# Designing a minibinder against a Pseudovibrio ABM domain-containing protein

Our target was an ABM domain-containing protein from Pseudovibrio.

Target sequence: MTDQVIEIAPFHLSPDRSESELLEASERFQKEFLEEFDGFVRRSLVKHEDGAYADIVTWATGAASKAAVAAAGKHAAGQAYFSLLDVSKEHAPRKAGAMEFFSVVGTYG

Starting minibinder: SEEERKRYLNEELEAIKDRAREYHREGKIRNWQAVMIIGDAYMLMDDPNATEEDVEELLEELEEIVEENEEAAEATGESPAAQ

A model of the two together, with the target as the first chain:
């Protein structure tokens, strides 16, 4: 418990993709990859007021999180999920002392 | 120094992210492939134990993806990064 980590993975949807498509791929990614991956604890898919999303994932260890990142793109459900994301956009780096608020659009685990 | 070493590695990682975006814009890699490389780069930037070899391997992986997509396109007559 004391070595758990939280991964915060911000992203935008590609402009021709919908939240409905995202939620469907998100459920597949959860069921086929994340739930089966050793060290997964819990996940929230959240949406910022500016329309950006983020996956907030708790992992049992930092090693588990790193292994999961390395493996996700090689899994069909991960590829399907990643195909919805807009790679051309940068998220603004978080600023020290700033609060940000997200709506929860999916809860898993 | 460790600060100079890490700063250098992070500059290389920023360049790898930019290259992945450029390759994607040019149609040489698929969207999910770019996401994967960029995510790996962020992971290495956050890792205090990342080495020059780790960064070189990531760049090699990106270049291999481009080559594999070009070979697949030649075999089928499709664009390298058709999704």
């Amino acid at each position: 418990m004391t070595d758990q980590v939280i991964e915060i993975a911000p992203f935008h949807l590609s402009p021709d993709r919908s939240e409905s498509e995202l939620l469907e791929a998100s459920e597949r990614f959860q069921k086929e990859f994340l739930e089966e991956f050793d060290g997964f604890v819990r996940r929230s898919l959240v949406k910022h007021e500016d329309g950006a999303y983020a996956d907030i994932v708790t992992w049992a260890t930092g090693a588990a999180s790193k292994a999961a990142v390395a493996a996700a793109g090689k899994h069909a459900a991960g590829q399907a999920y990643f195909s919805l994301l807009d790679v051309s956009k940068e998220h603004a780096p978080r600023k020290a002392g700033a609060m940000e608020f997200f709506s929860v659009v999916g809860t898993y685990g | 120094s460790e600060e100079e070493r890490k700063r250098y590695l992070n500059e290389e990682l920023e360049a790898i992210k930019d290259r992945a975006r450029e390759y994607h814009r040019e149609g040489k890699i698929r969207n999910w492939q770019a996401v994967m490389i960029i995510g790996d780069a962020y992971m290495l930037m956050d890792d205090p134990n990342a080495t020059e070899e780790d960064v070189e391997e990531l760049l090699e992986e990106l270049e291999e993806i481009v080559e594999e997509n070009e070979e697949a396109a030649e075999a089928t007559g499709e664009s390298p990064a058709a999704q």

Every structure and binding outcome here was computed, and none was checked by experiment.

## 1. Arg21Leu + Tyr42Lys

The predicted effect of Arg21Leu + Tyr42Lys on binding was detrimental. In our template, the starting design, Arg21 on helix 1 formed a salt bridge with target Glu90, while Tyr42 on helix 2 had no steady partner. Leucine cannot pair charges, which may have mattered, but the mutant gave no reliable pose to inspect.

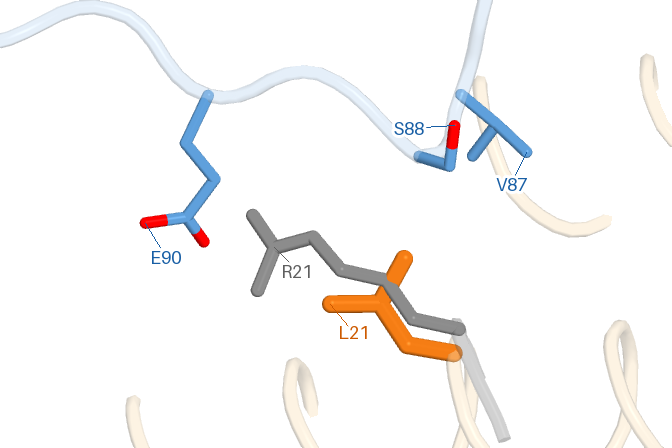
Arg21Leu beside target Val87, Ser88 and Glu90, with the old side chain gray, the new one orange and target residues blue. In every panel, a dashed line is a polar contact in that particular model; the description keeps to bonds found in a majority of the models.

## 2. Arg21His + Val35Leu

Arg21His + Val35Leu behaved in the model as a severely compromised binder. Val35, on helix 2, had rested against target Phe82 and Leu85. Leucine might have crowded that patch, and histidine is a short, mostly uncharged substitute for arginine. Without a dependable pose, we could not separate these possibilities.

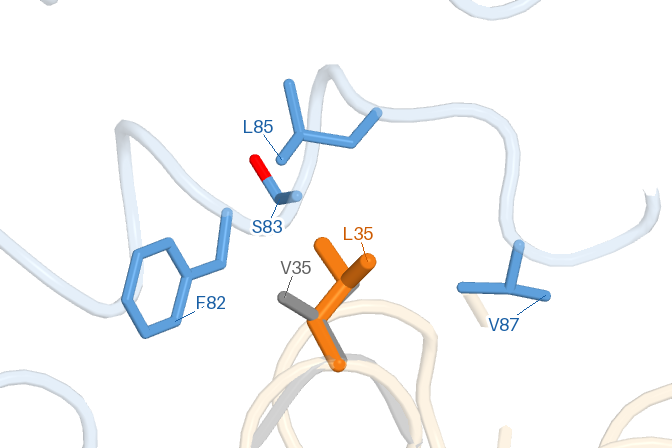
Val35Leu, laid onto the earlier design's pose, near target Phe82, Leu85 and Val87.

## 3. Lys17Ile + Gly39Arg

Following Lys17Ile + Gly39Arg, the target was predicted to be bound better. Position 17 on helix 1 made no steady contact either way. On helix 2, Gly39 had only grazed target Val69, whereas arginine packed against Phe82 and formed a salt bridge with Glu7. Filling that space was the likelier source of the gain, and this mutant became the template.

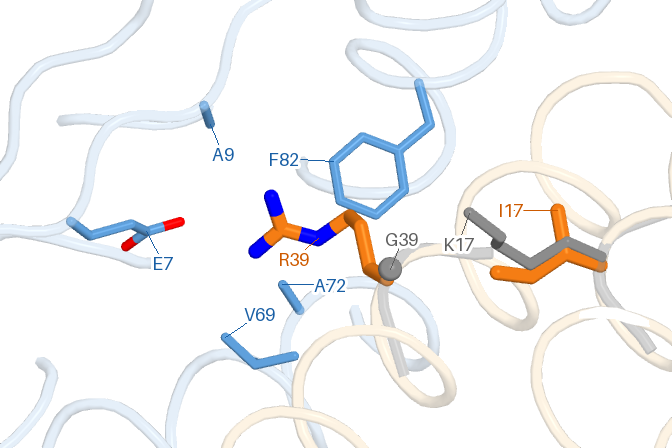
Gly39Arg and Lys17Ile, with target Glu7, Val69 and Phe82.

## 4. Met36Leu + Arg39Lys

The computed effect of Met36Leu + Arg39Lys on binding was unfavorable. Leucine, like Met36 before it, lay against target Gly73. Lysine kept the Phe82 contact but lost the Glu7 salt bridge, so keeping the positive charge did not preserve the pairing. Either mutation could have contributed to the decline.

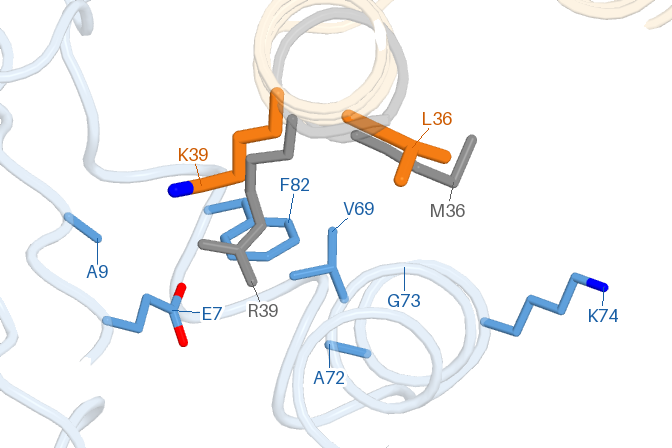
Arg39Lys and Met36Leu, with target Glu7, Gly73 and Phe82.

## 5. Asn31Arg + Gln83Asn

Asn31Arg + Gln83Asn behaved as an improved binder in the prediction and became the template. Asn31, on helix 2, had touched target Ser83 and Val87 and hydrogen-bonded to the Leu85 backbone. The longer arginine still packed against Ser83 but bonded to its backbone and to Ser14, while binder Met36 gained contact with Phe82. The binder's own residue 83, in a loop, had no steady partner, so Arg31 seemed the likelier contributor.

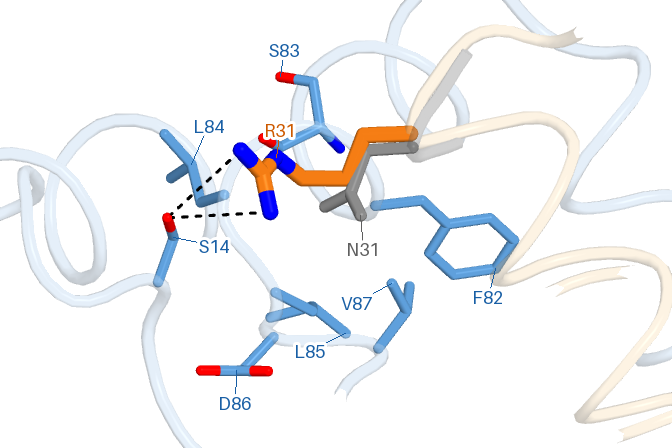
Asn31Arg among target Ser14, Ser83, Leu85 and Val87.

## 6. Trp32Tyr + Met36Phe

Following Trp32Tyr + Met36Phe, the target was expected to be bound far worse. Trp32, on helix 2, had covered target Gln79, Phe82 and Ser83; the smaller tyrosine missed Ser83. Phe36 added target Ala72 to methionine's contacts, but binder His24 lost Val87. Perhaps these rigid rings fitted less well than the broad indole and flexible methionine.

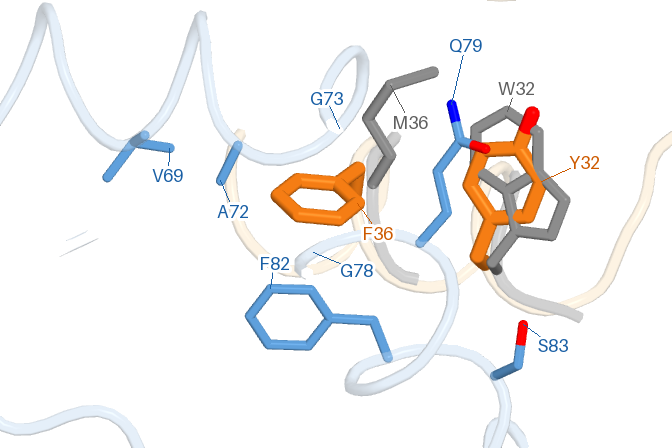
Trp32Tyr and Met36Phe against target Ala72, Gly73, Gln79, Phe82 and Ser83.

## 7. Arg21Asp

The predicted effect of Arg21Asp on binding was neutral, and we kept the template. By now, Arg21 lay against target Val87 and Ser88, hydrogen-bonding to the Val87 backbone. Aspartate only brushed this region. Binder Met36 lost Phe82, but Arg31 reached target Leu85, and Ile38 and Arg39 reached Gly97, possibly compensating. Here, then, Arg21 appeared dispensable.

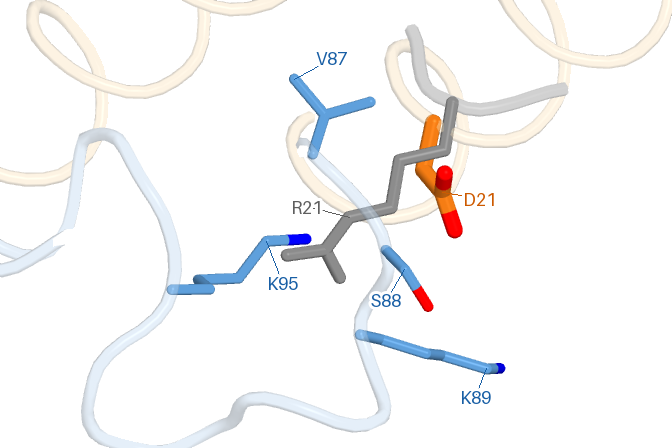
Arg21Asp near target Val87, Ser88, Lys89 and Lys95.

## 8. Arg21His + Arg31His

Arg21His + Arg31His was modelled as a badly compromised binder, with no trustworthy pose. Both arginines had hydrogen-bonded to the target backbone, and histidine has less reach. Since position 21 had just tolerated aspartate, we might suspect His31, although His21 had also appeared in an earlier setback.

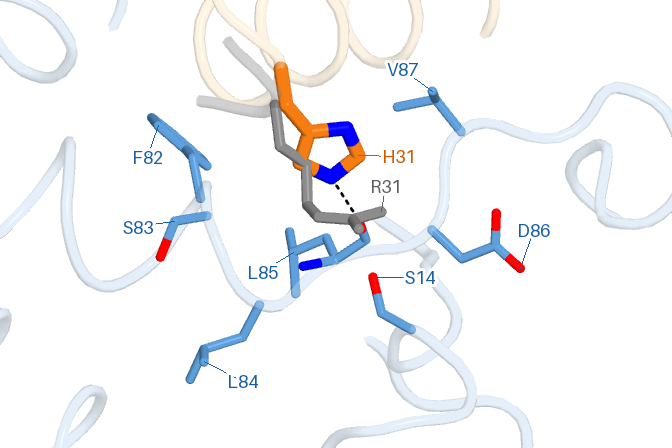
Arg31His near target Ser14, Ser83 and Leu85.

## 9. Val35Leu + Arg39Leu

Following Val35Leu + Arg39Leu, predicted binding was weaker than the template's. Leu35 added target Val87 to valine's contacts, and Leu39 kept Phe82 while trading the Glu7 salt bridge for Met99. Elsewhere, binder Asp47 lost its salt bridge with target Lys66, Met36 lost Phe82, and Arg31 approached the like-charged target Arg17. The new hydrophobic contacts apparently did not repay those costs.

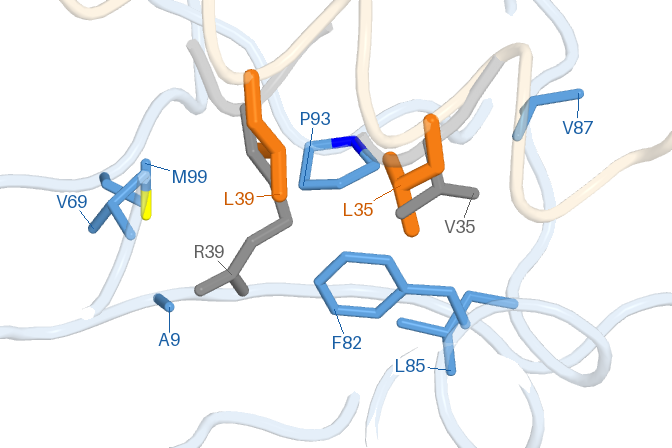
Val35Leu and Arg39Leu, with target Phe82, Leu85, Val87 and Met99.

## 10. Arg21Asp + Arg31Leu

The computed effect of Arg21Asp + Arg31Leu on binding was strongly detrimental, and no reliable pose emerged. Remember that Arg21Asp alone had been neutral, which pointed to Leu31 or the combination. A leucine side chain cannot make the hydrogen bonds that Arg31 had offered target Ser14 and Ser83.

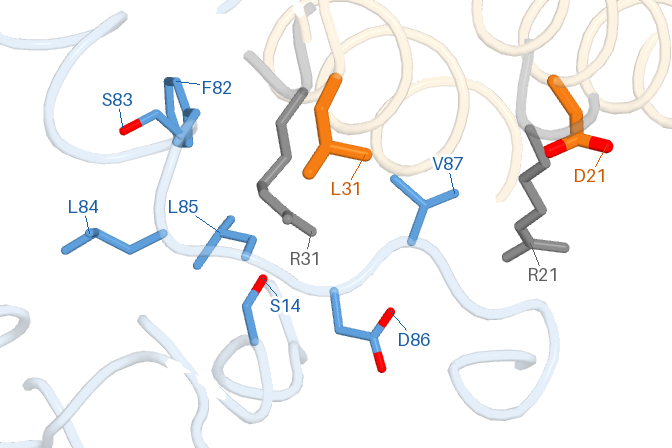
Arg31Leu and Arg21Asp, with target Ser14, Ser83 and Val87.

## 11. Arg31Gly + Arg39Ser

Arg31Gly + Arg39Ser behaved as a much poorer binder in the model. Gly31 merely skimmed target Val87, and Ser39 touched Met99 instead of Glu7 and Phe82. The binder shifted, bringing its Arg21 near the like-charged target Lys95. Removing both long side chains probably left helix 2 poorly anchored.

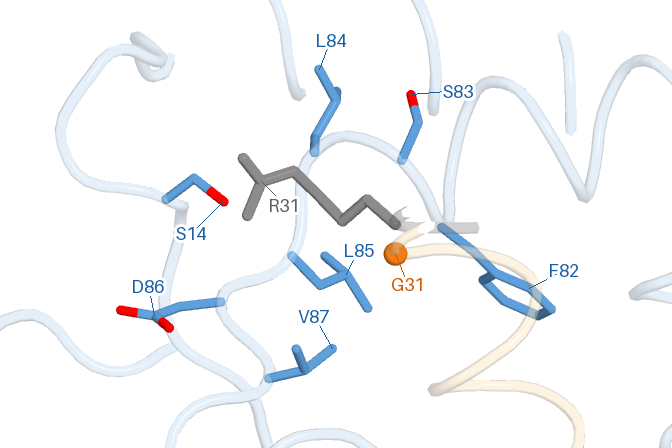
Arg31Gly near target Ser14, Ser83 and Val87.

## 12. Arg31Val + Met36Gln

Following Arg31Val + Met36Gln, the target was predicted to be bound about as well as by the template, which we retained. Val31 gave up arginine's hydrogen bonds but packed against target Ser83 and Val87. Gln36 lost Phe82 yet bonded to the backbone of Val69 and Gly73. So Arg31 was replaceable, though perhaps only with this compensation.

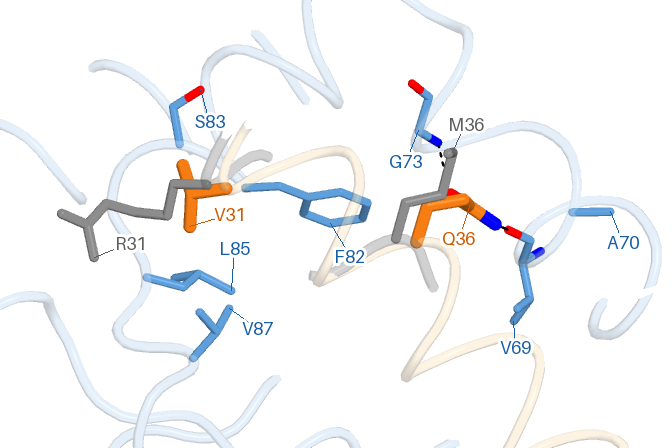
Arg31Val and Met36Gln, with target Val69, Gly73, Ser83 and Val87.

## 13. His24Tyr + Arg31His

The modelled effect of His24Tyr + Arg31His on binding was severely detrimental. His24, on helix 1, had leaned on target Val87, where tyrosine might be too bulky. Once again, a mutant carrying His31 gave no convincing pose, which deepened our suspicion of that residue without isolating it.

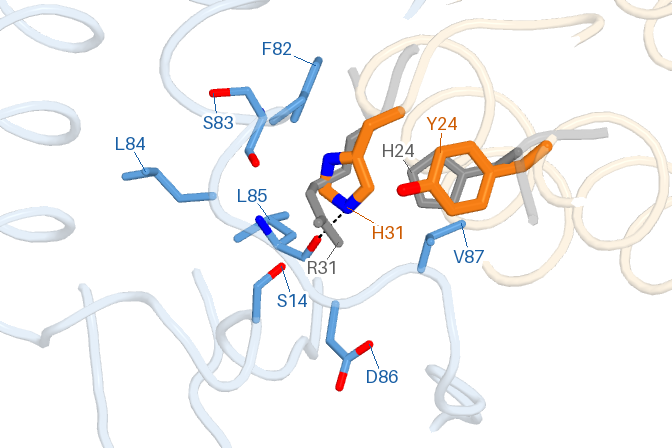
Arg31His and His24Tyr, with target Ser14, Ser83 and Val87.

## 14. Ala34Leu

Ala34Leu behaved as a compromised binder in the prediction. Leucine on helix 2 touched target Val87, as alanine had, but binder Arg21 and His24 both lost that residue. Arg39 also lost its Glu7 salt bridge, and Arg31 neared target Arg17. This single mutation suggested that extra bulk pushed neighboring side chains away from Val87.

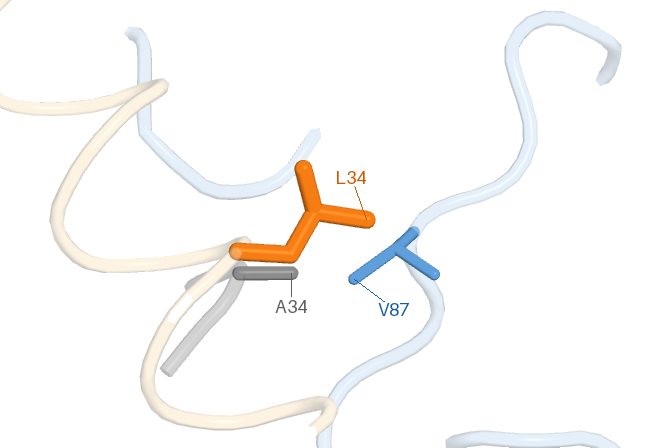
Ala34Leu against target Val87.

## 15. Arg39Tyr

Following Arg39Tyr, predicted binding was about the same, so the template stayed. Tyrosine gave up the Glu7 salt bridge but packed against target Phe82, Leu85 and Met99, while binder Met43 gained Phe101. Broad aromatic packing could apparently stand in for the charge pair.

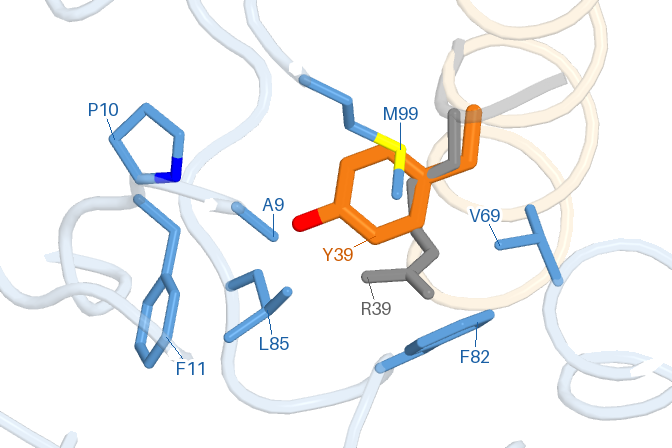
Arg39Tyr among target Phe82, Leu85 and Met99.

## 16. Asp40Met

The predicted effect of Asp40Met on binding was favorable, giving us a new template. Asp40, on helix 2, had grazed target Val69 and Ala70, and methionine only grazed Val69. Binder Tyr42 gained target Ala92 and Asp47 packed against Lys66, while Arg39 lost its Glu7 salt bridge. These contacts did not clearly explain the gain; removing a charge beside a nonpolar surface may have helped.

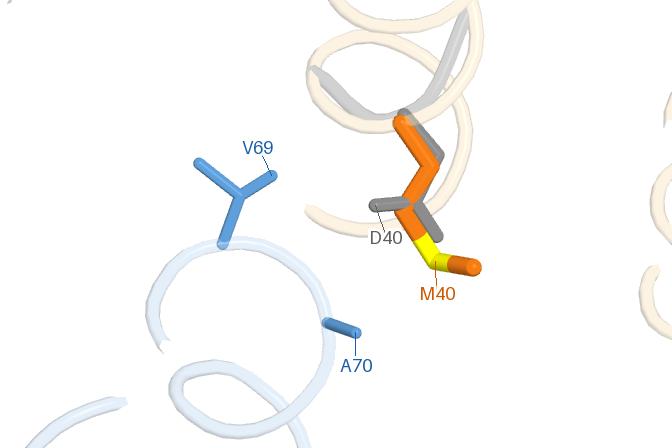
Asp40Met beside target Val69 and Ala70.

## 17. Val35Gln + Arg39Trp

Val35Gln + Arg39Trp was modelled as a greatly compromised binder, without a dependable pose. Both original residues had packed against target Phe82. Glutamine would put a polar amide on that hydrophobic patch, and tryptophan might overfill a site that had accepted tyrosine.

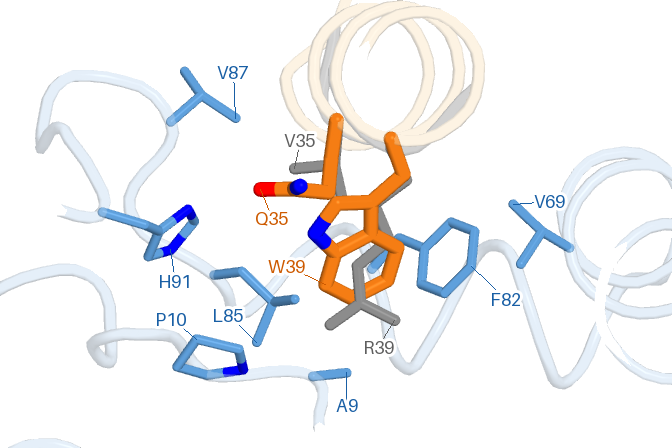
Arg39Trp and Val35Gln, with target Val69, Phe82 and Leu85.

## 18. Met40Leu + Asp47Trp

Following Met40Leu + Asp47Trp, the target was expected to be bound equally well, and the template was unchanged. Leu40 packed against target Val69 and Ala70 more closely than methionine had. In the binder's loop, Trp47 still touched target Lys66 but could not form aspartate's salt bridge. Gain and loss may have cancelled.

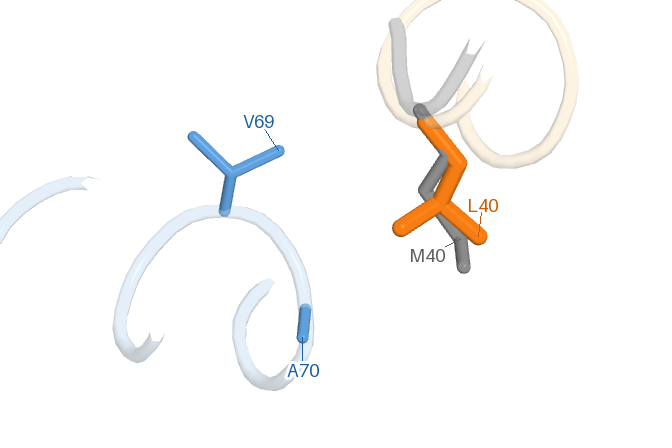
Met40Leu against target Val69 and Ala70.

## 19. Glu2Asp + Tyr42Ala

The computed effect of Glu2Asp + Tyr42Ala on binding was favorable, and we kept both mutations. Position 2 had no steady contact either way. Tyr42 had packed against target His91 and Ala92, whereas alanine scarcely reached His91. Yet binder Glu14 now hydrogen-bonded to His91, Ile17 packed against it, and Val35 reached Glu90, although Arg21 left Val87. Removing the ring plausibly let this target loop settle against the binder.

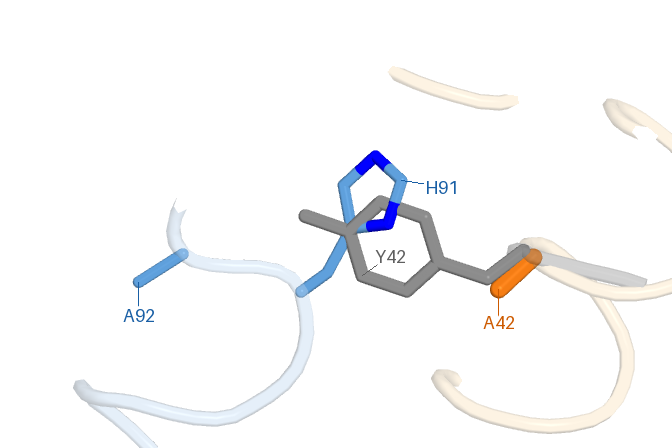
Tyr42Ala beside target His91 and Ala92.

## What this target wants

That mutant was our best design, with a confidently modelled interface and far better predicted binding than the start. It carried Glu2Asp + Lys17Ile + Asn31Arg + Gly39Arg + Asp40Met + Tyr42Ala + Gln83Asn.

Final sequence: SDEERKRYLNEELEAIIDRAREYHREGKIRRWQAVMIIRMAAMLMDDPNATEEDVEELLEELEEIVEENEEAAEATGESPAAN

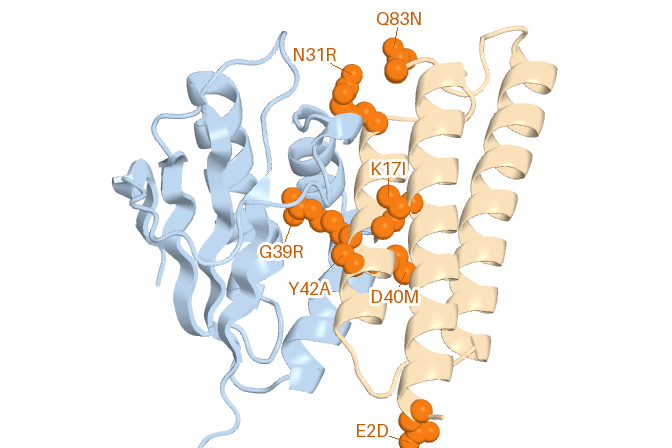
The final complex, with the target pale blue, the binder pale orange and side chains that differ from the start as orange spheres.

The predictions favored a binder whose helix 2 fitted closely around target Phe82, Leu85 and Val87. That meant broad Trp32, small Ala34, compact hydrophobic Val35 and flexible Met36. Position 31 did best with arginine, which finally packed against target Ser83 and Val87 and bonded to the Leu85 backbone. Position 39 suited a side chain that covered Phe82 and offered something more: tyrosine's wider packing, or arginine's salt bridge, ultimately with Glu90.

At the edges, the predictions favored an uncharged, nonpolar residue at binder position 40, with Met43 and Asp47 against target Lys66 and Glu61 paired with Lys74. A small residue at 42 accompanied contacts from binder Glu14, Ile17 and Met45 to target His91.

The clearest thing to avoid was bulk at binder position 34. Replacing Val35, exchanging Trp32 and Met36 for other aromatics, or placing histidine, leucine or glycine at 31 also fared poorly in the predictions, though always alongside another mutation.